Scientist: The target is a bacterial DUF2383 domain-containing protein, possibly just one domain of it, and the site lies on its helices. The binder is a nanobody, numbered sequentially along its chain.

Target: MPSSREDVKTRIDAIEESYEFFLAYAAQGLTSDQGSKSGGQLRGFLSKTETALDGLRSAFDSLVAEESLKPSDTWSDVLEVLERDASATLATVRLVSVQEGISSQLIDNLNANIHFRALLTDLFLMDELIGA

Starting binder: QVQLVESGGGLVQAGGSLRLSCAASGLTFSKYSVGWFRQAPGKEREFVAAITILGRKKYADSVKGRFTISRDNSKNTQYLQMNSLKPEDTAVYYCAASRISLLSNPVFEIYWGQGTQVTVSS

What is the site like?

Colleague: It mixes acidic residues such as Asp13, Glu16 and Glu20 with aromatic ones such as Tyr19, Phe21 and Phe124. All structures and binding changes here are computed, not measured in the lab. Each step edits the reference, meaning the best design so far.

Scientist: Take I53M, in CDR2. The binder's Ile53 only grazes target Glu20 and Leu23.

Colleague: It is predicted to weaken binding. Met53 rests against both and hydrogen-bonds to Glu20 through the backbone, so the contacts don't explain the loss. The starting design remains the reference.

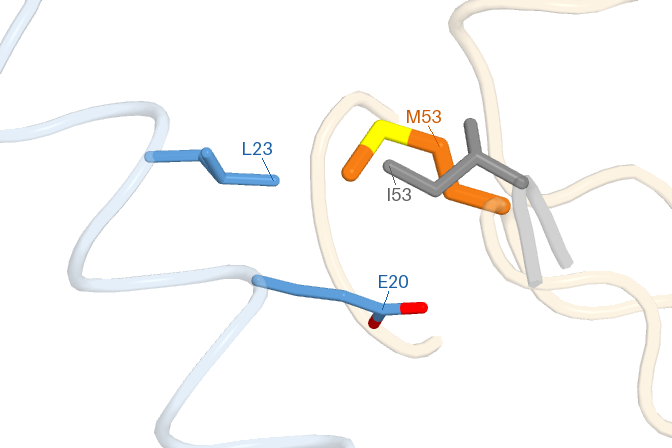
I53M beside target Glu20 and Leu23, with the old side chain gray, the new one orange and target residues blue. Throughout, dashed lines are the polar contacts of just the one model drawn; the description keeps to bonds found in a majority of the models.

Scientist: What about S104Q, in CDR3, where serine just brushes target Glu17?

Colleague: Predicted affinity falls, and the binder has no reliable placement. The longer glutamine may be hard to accommodate, so serine stays.

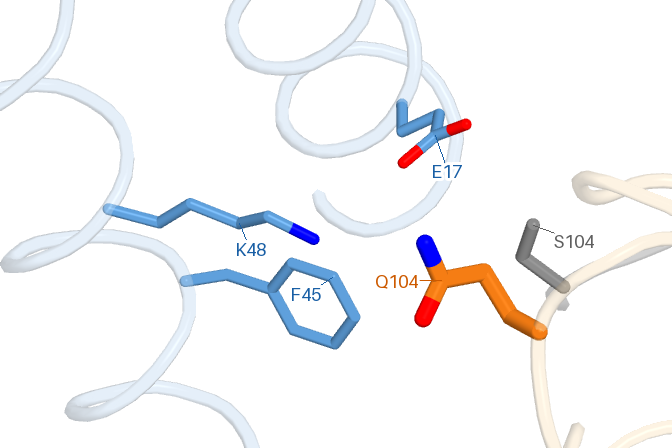
S104Q with target Glu17, Phe45 and Lys48.

Scientist: The binder's Ser101 hydrogen-bonds to target Glu20. What does S101R do?

Colleague: Computed binding goes down sharply, with no convincing binding geometry. A positive charge looks suited to this acidic patch, but arginine is probably too large here.

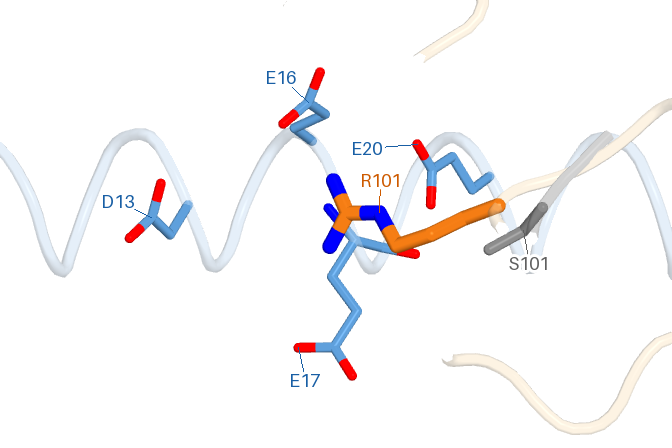
S101R laid onto the earlier pose, with target Asp13, Glu16, Glu17 and Glu20.

Scientist: And T52N? This CDR2 threonine lies against target Glu16 and hydrogen-bonds to it.

Colleague: The predicted effect is strongly negative, and the complex becomes uncertain. Asparagine can also donate a hydrogen bond, but perhaps not with the geometry of threonine's hydroxyl.

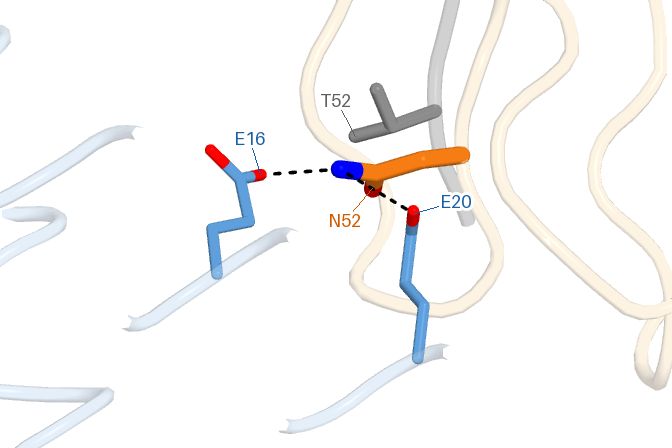
T52N with target Glu16 and Glu20.

Scientist: K58R replaces a CDR2 lysine that forms salt bridges with target Asp13 and Glu16.

Colleague: That is predicted to be highly deleterious, leaving no dependable pose. The charge is unchanged, which suggests that arginine's broad, flat tip fits less well than lysine's compact one.

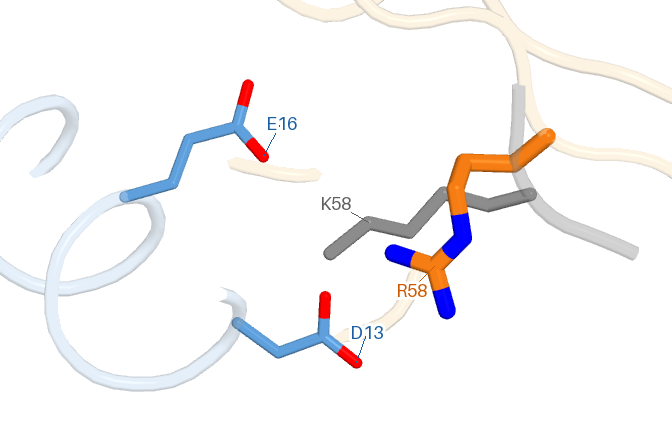
K58R with target Asp13 and Glu16.

Scientist: How does F108L fare? The CDR3 ring sits against target Ala27.

Colleague: Predicted affinity drops, and the binder's position is unclear. Leucine may cover this helix surface less well than a ring. The reference is still the starting design.

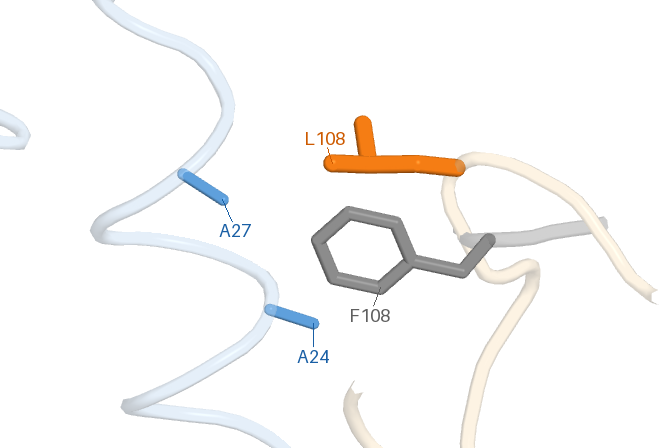
F108L with target Ala24 and Ala27.

Scientist: In CDR1, Ser33 has no consistent contact with the target. What happens with S33D?

Colleague: It is predicted to strengthen binding and becomes the reference. Asp33 sits near target Glu20, a like charge, so its own contact doesn't explain the gain. Elsewhere, the binder's Ile100 and Ser101 now meet target Glu17 and its Val107 reaches target Phe45, while its Leu54 leaves target Glu16. The benefit may come from this resettling of the loops.

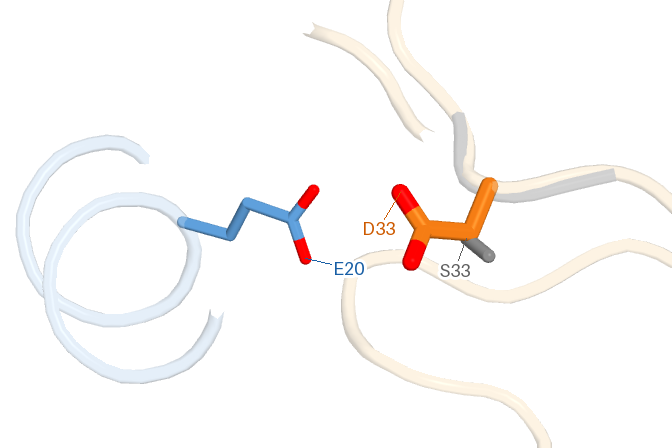
S33D near target Glu20, with the old binder laid onto the new pose.

Scientist: Then D33N, which removes that negative charge beside target Glu20?

Colleague: Computed binding goes down. Asn33 hydrogen-bonds to Glu20, and CDR3 gains contacts with target Gln28, Lys37 and Ser38. However, binder Ile100 loses target Glu17 and binder Val107 loses target Phe45. The overall seating may matter more than the local pairing. Asp33 is kept.

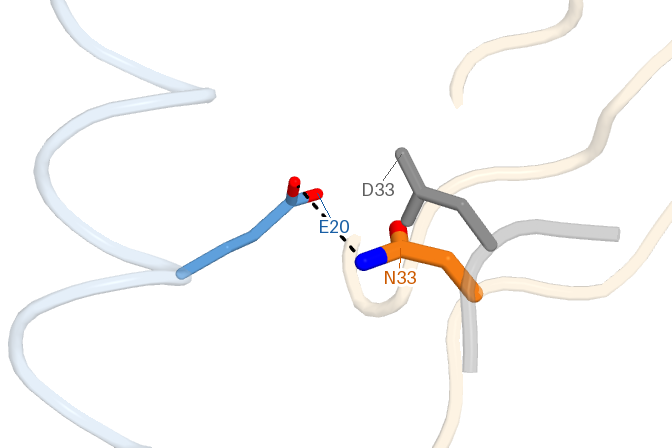
D33N with target Glu20.

Scientist: The binder's Leu54 nestles against target Tyr19 and Phe124. What of L54I?

Colleague: Predicted affinity falls steeply, and no trustworthy pose emerges. Isoleucine is just as hydrophobic, but branching next to the backbone may distort the loop or limit its reach.

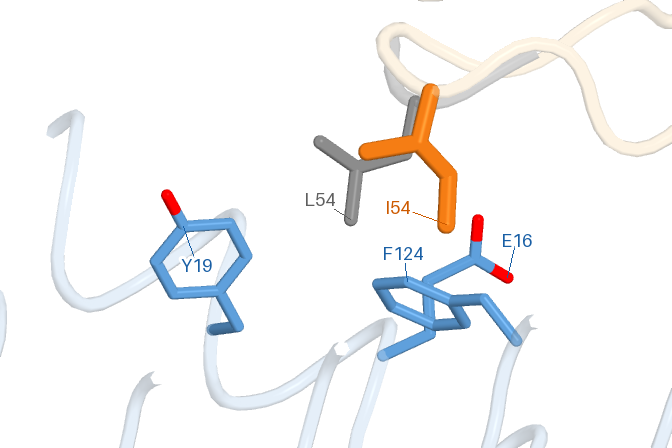
L54I with target Glu16, Tyr19 and Phe124.

Scientist: Consider R56E. This CDR2 arginine forms salt bridges with target Asp13, Glu16 and Asp127, and lies along Glu16 and Phe124.

Colleague: It is predicted to weaken binding greatly, with the binder's placement in doubt. Glutamate probably turns attraction to that acidic cluster into repulsion.

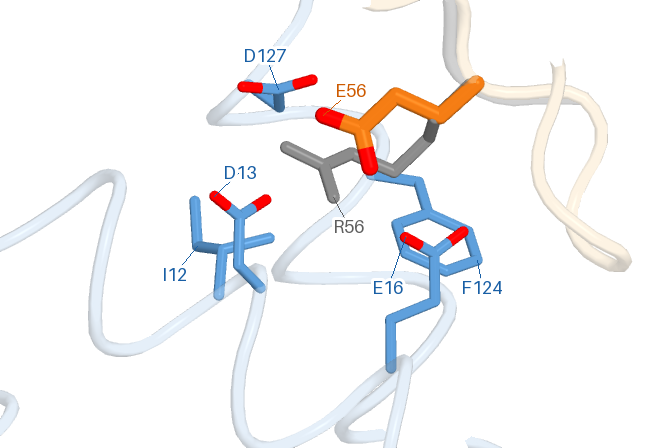
R56E laid onto the earlier pose, with target Ile12, Asp13, Glu16, Phe124 and Asp127.

Scientist: And R56N, putting a neutral residue in place of the same salt-bridging arginine?

Colleague: The predicted effect is again strongly negative, without a reliable pose. Avoiding repulsion is apparently not enough, and the position seems to need arginine's charge, its length or both. Arg56 stays.

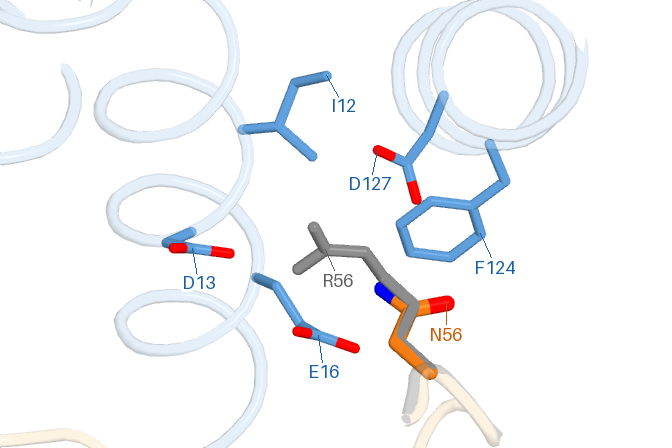
R56N laid onto the earlier pose, with target Ile12, Asp13, Glu16, Phe124 and Asp127.

Scientist: In the current reference, Ser101 touches target Glu17. What does S101Y do?

Colleague: The edit is predicted to be deleterious. Tyr101 spreads over target Asp13, Glu16 and Glu17, hydrogen-bonding to Glu16 and, through the backbone, to Glu20. But binder Ile100 loses target Glu17, and binder Val107 loses target Phe45. As with arginine, bulk here may unsettle CDR3, so serine remains.

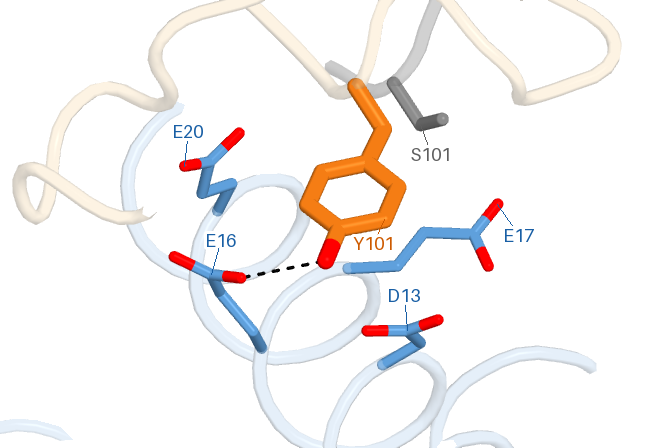
S101Y with target Asp13, Glu16, Glu17 and Glu20.

Scientist: V107T changes a CDR3 valine that leans on target Phe21 and Phe45.

Colleague: Computed binding goes far down. Thr107 keeps Phe21, touches target Gln41 and hydrogen-bonds to it, but gives up Phe45. The binder's Ile100 also loses target Glu17. The new hydrogen bond probably fails to repay the lost hydrophobic contact, and valine stays.

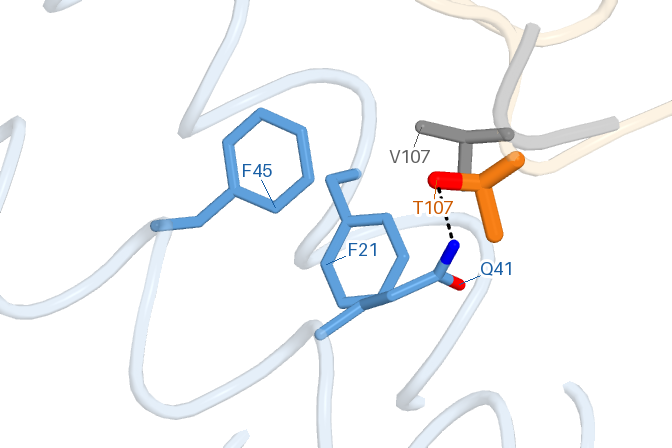
V107T with target Phe21, Gln41 and Phe45.

Scientist: What about L54F, at the leucine beside target Tyr19 and Phe124?

Colleague: Predicted affinity rises, and S33D/L54F becomes the reference. Phe54 keeps both aromatic neighbours and adds target Glu16. Like leucine, and unlike isoleucine, it has no branch next to the backbone, and its ring probably fills this patch more fully.

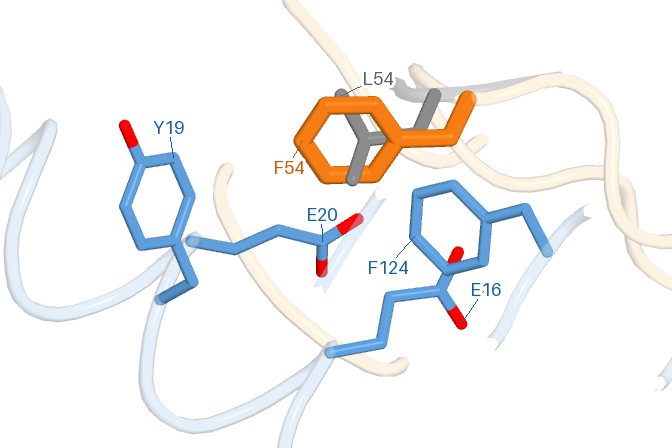
L54F with target Glu16, Tyr19, Glu20 and Phe124.

Scientist: The binder's Ile100 now contacts target Glu17, Glu20, Phe21 and Phe45. How does I100V fare?

Colleague: The predicted effect is positive, so the edit joins the reference. Val100 touches only Phe21, but the rest of CDR3 rearranges. Binder Asn105 gains a backbone hydrogen bond to target Gln41, and binder Val107 trades Phe21 and Phe45 for target Lys37 and Ser38. The smaller side chain may let the loop settle better, even without the Phe45 contact.

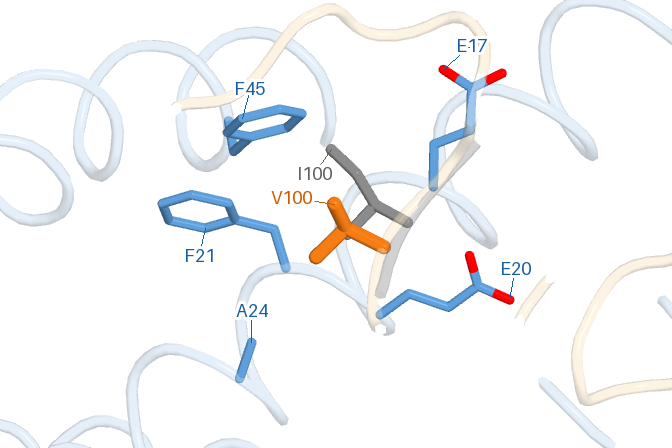
I100V with target Glu17, Glu20, Phe21, Ala24 and Phe45.

Scientist: And T52I, where the threonine still touches and hydrogen-bonds to target Glu16?

Colleague: It is predicted to weaken binding severely, and the pose becomes unreliable. Isoleucine keeps the branching but lacks the hydroxyl. Together with the asparagine result, this suggests a need for a small, precisely placed hydrogen-bond donor.

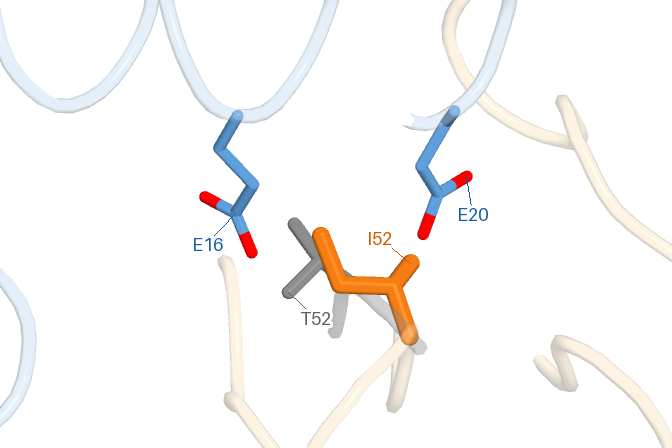
T52I with target Glu16 and Glu20.

Scientist: What does V100D do to the valine resting on target Phe21?

Colleague: Predicted affinity falls sharply. Asp100 still touches Phe21, but binder Val107 loses its contact with target Lys37 and its backbone hydrogen bond to target Gln41. A carboxylate probably sits poorly against an aromatic ring with glutamates nearby. Valine is retained.

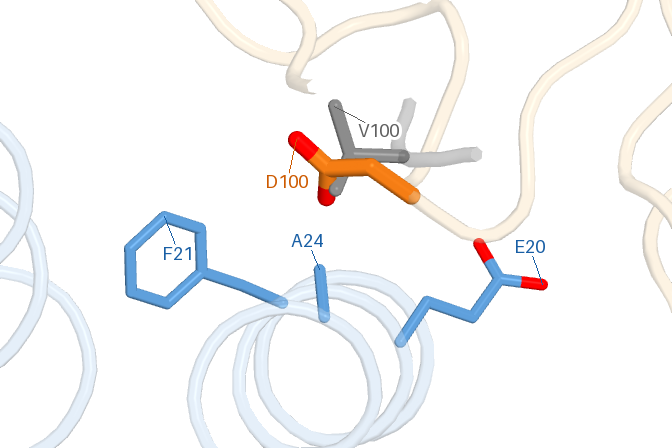
V100D with target Glu20, Phe21 and Ala24.

Scientist: Which design comes out best overall?

Colleague: S33D/L54F/I100V. Its predicted binding is far stronger than that of the starting design, though the modelled interface is only moderately certain.

Final binder: QVQLVESGGGLVQAGGSLRLSCAASGLTFSKYDVGWFRQAPGKEREFVAAITIFGRKKYADSVKGRFTISRDNSKNTQYLQMNSLKPEDTAVYYCAASRVSLLSNPVFEIYWGQGTQVTVSS

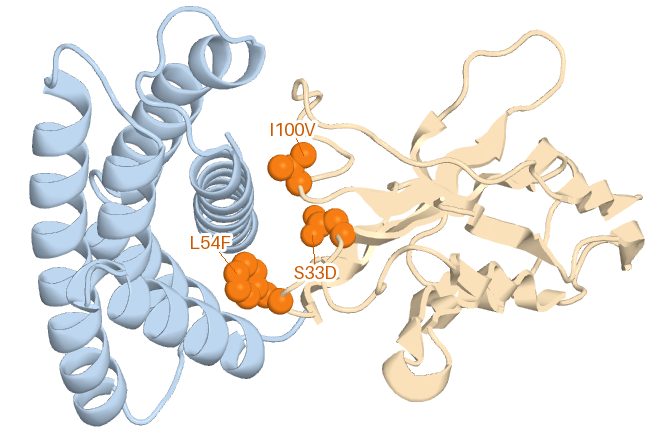
The whole final complex, with the target pale blue, the binder pale orange and the side chains that differ from the start as orange spheres.

Scientist: So what does this target want from a binder?

Colleague: In CDR2, the predictions favor Arg56 and Lys58 facing target Asp13 and Glu16, with the arginine also reaching Asp127. They favor threonine's hydroxyl at binder position 52 for target Glu16, isoleucine over methionine at 53, and an aromatic ring at 54 against target Tyr19 and Phe124.

In CDR3, they favor a small hydrophobic residue at 100 against target Phe21, serines at 101 and 104, valine at 107, and phenylalanine at 108, which ends up among target Phe21, Ala24, Gln28 and Ser38. In CDR1, they prefer aspartate at 33 despite the nearby target Glu20, possibly for an indirect effect.

They disfavor removing the positive charge at 56, bulk at 101, a negative charge at 100 and a hydroxyl at 107. Even similar side chains, such as isoleucine at 54 or arginine at 58, can carry a large predicted cost, and an added hydrogen bond does not guarantee a predicted gain.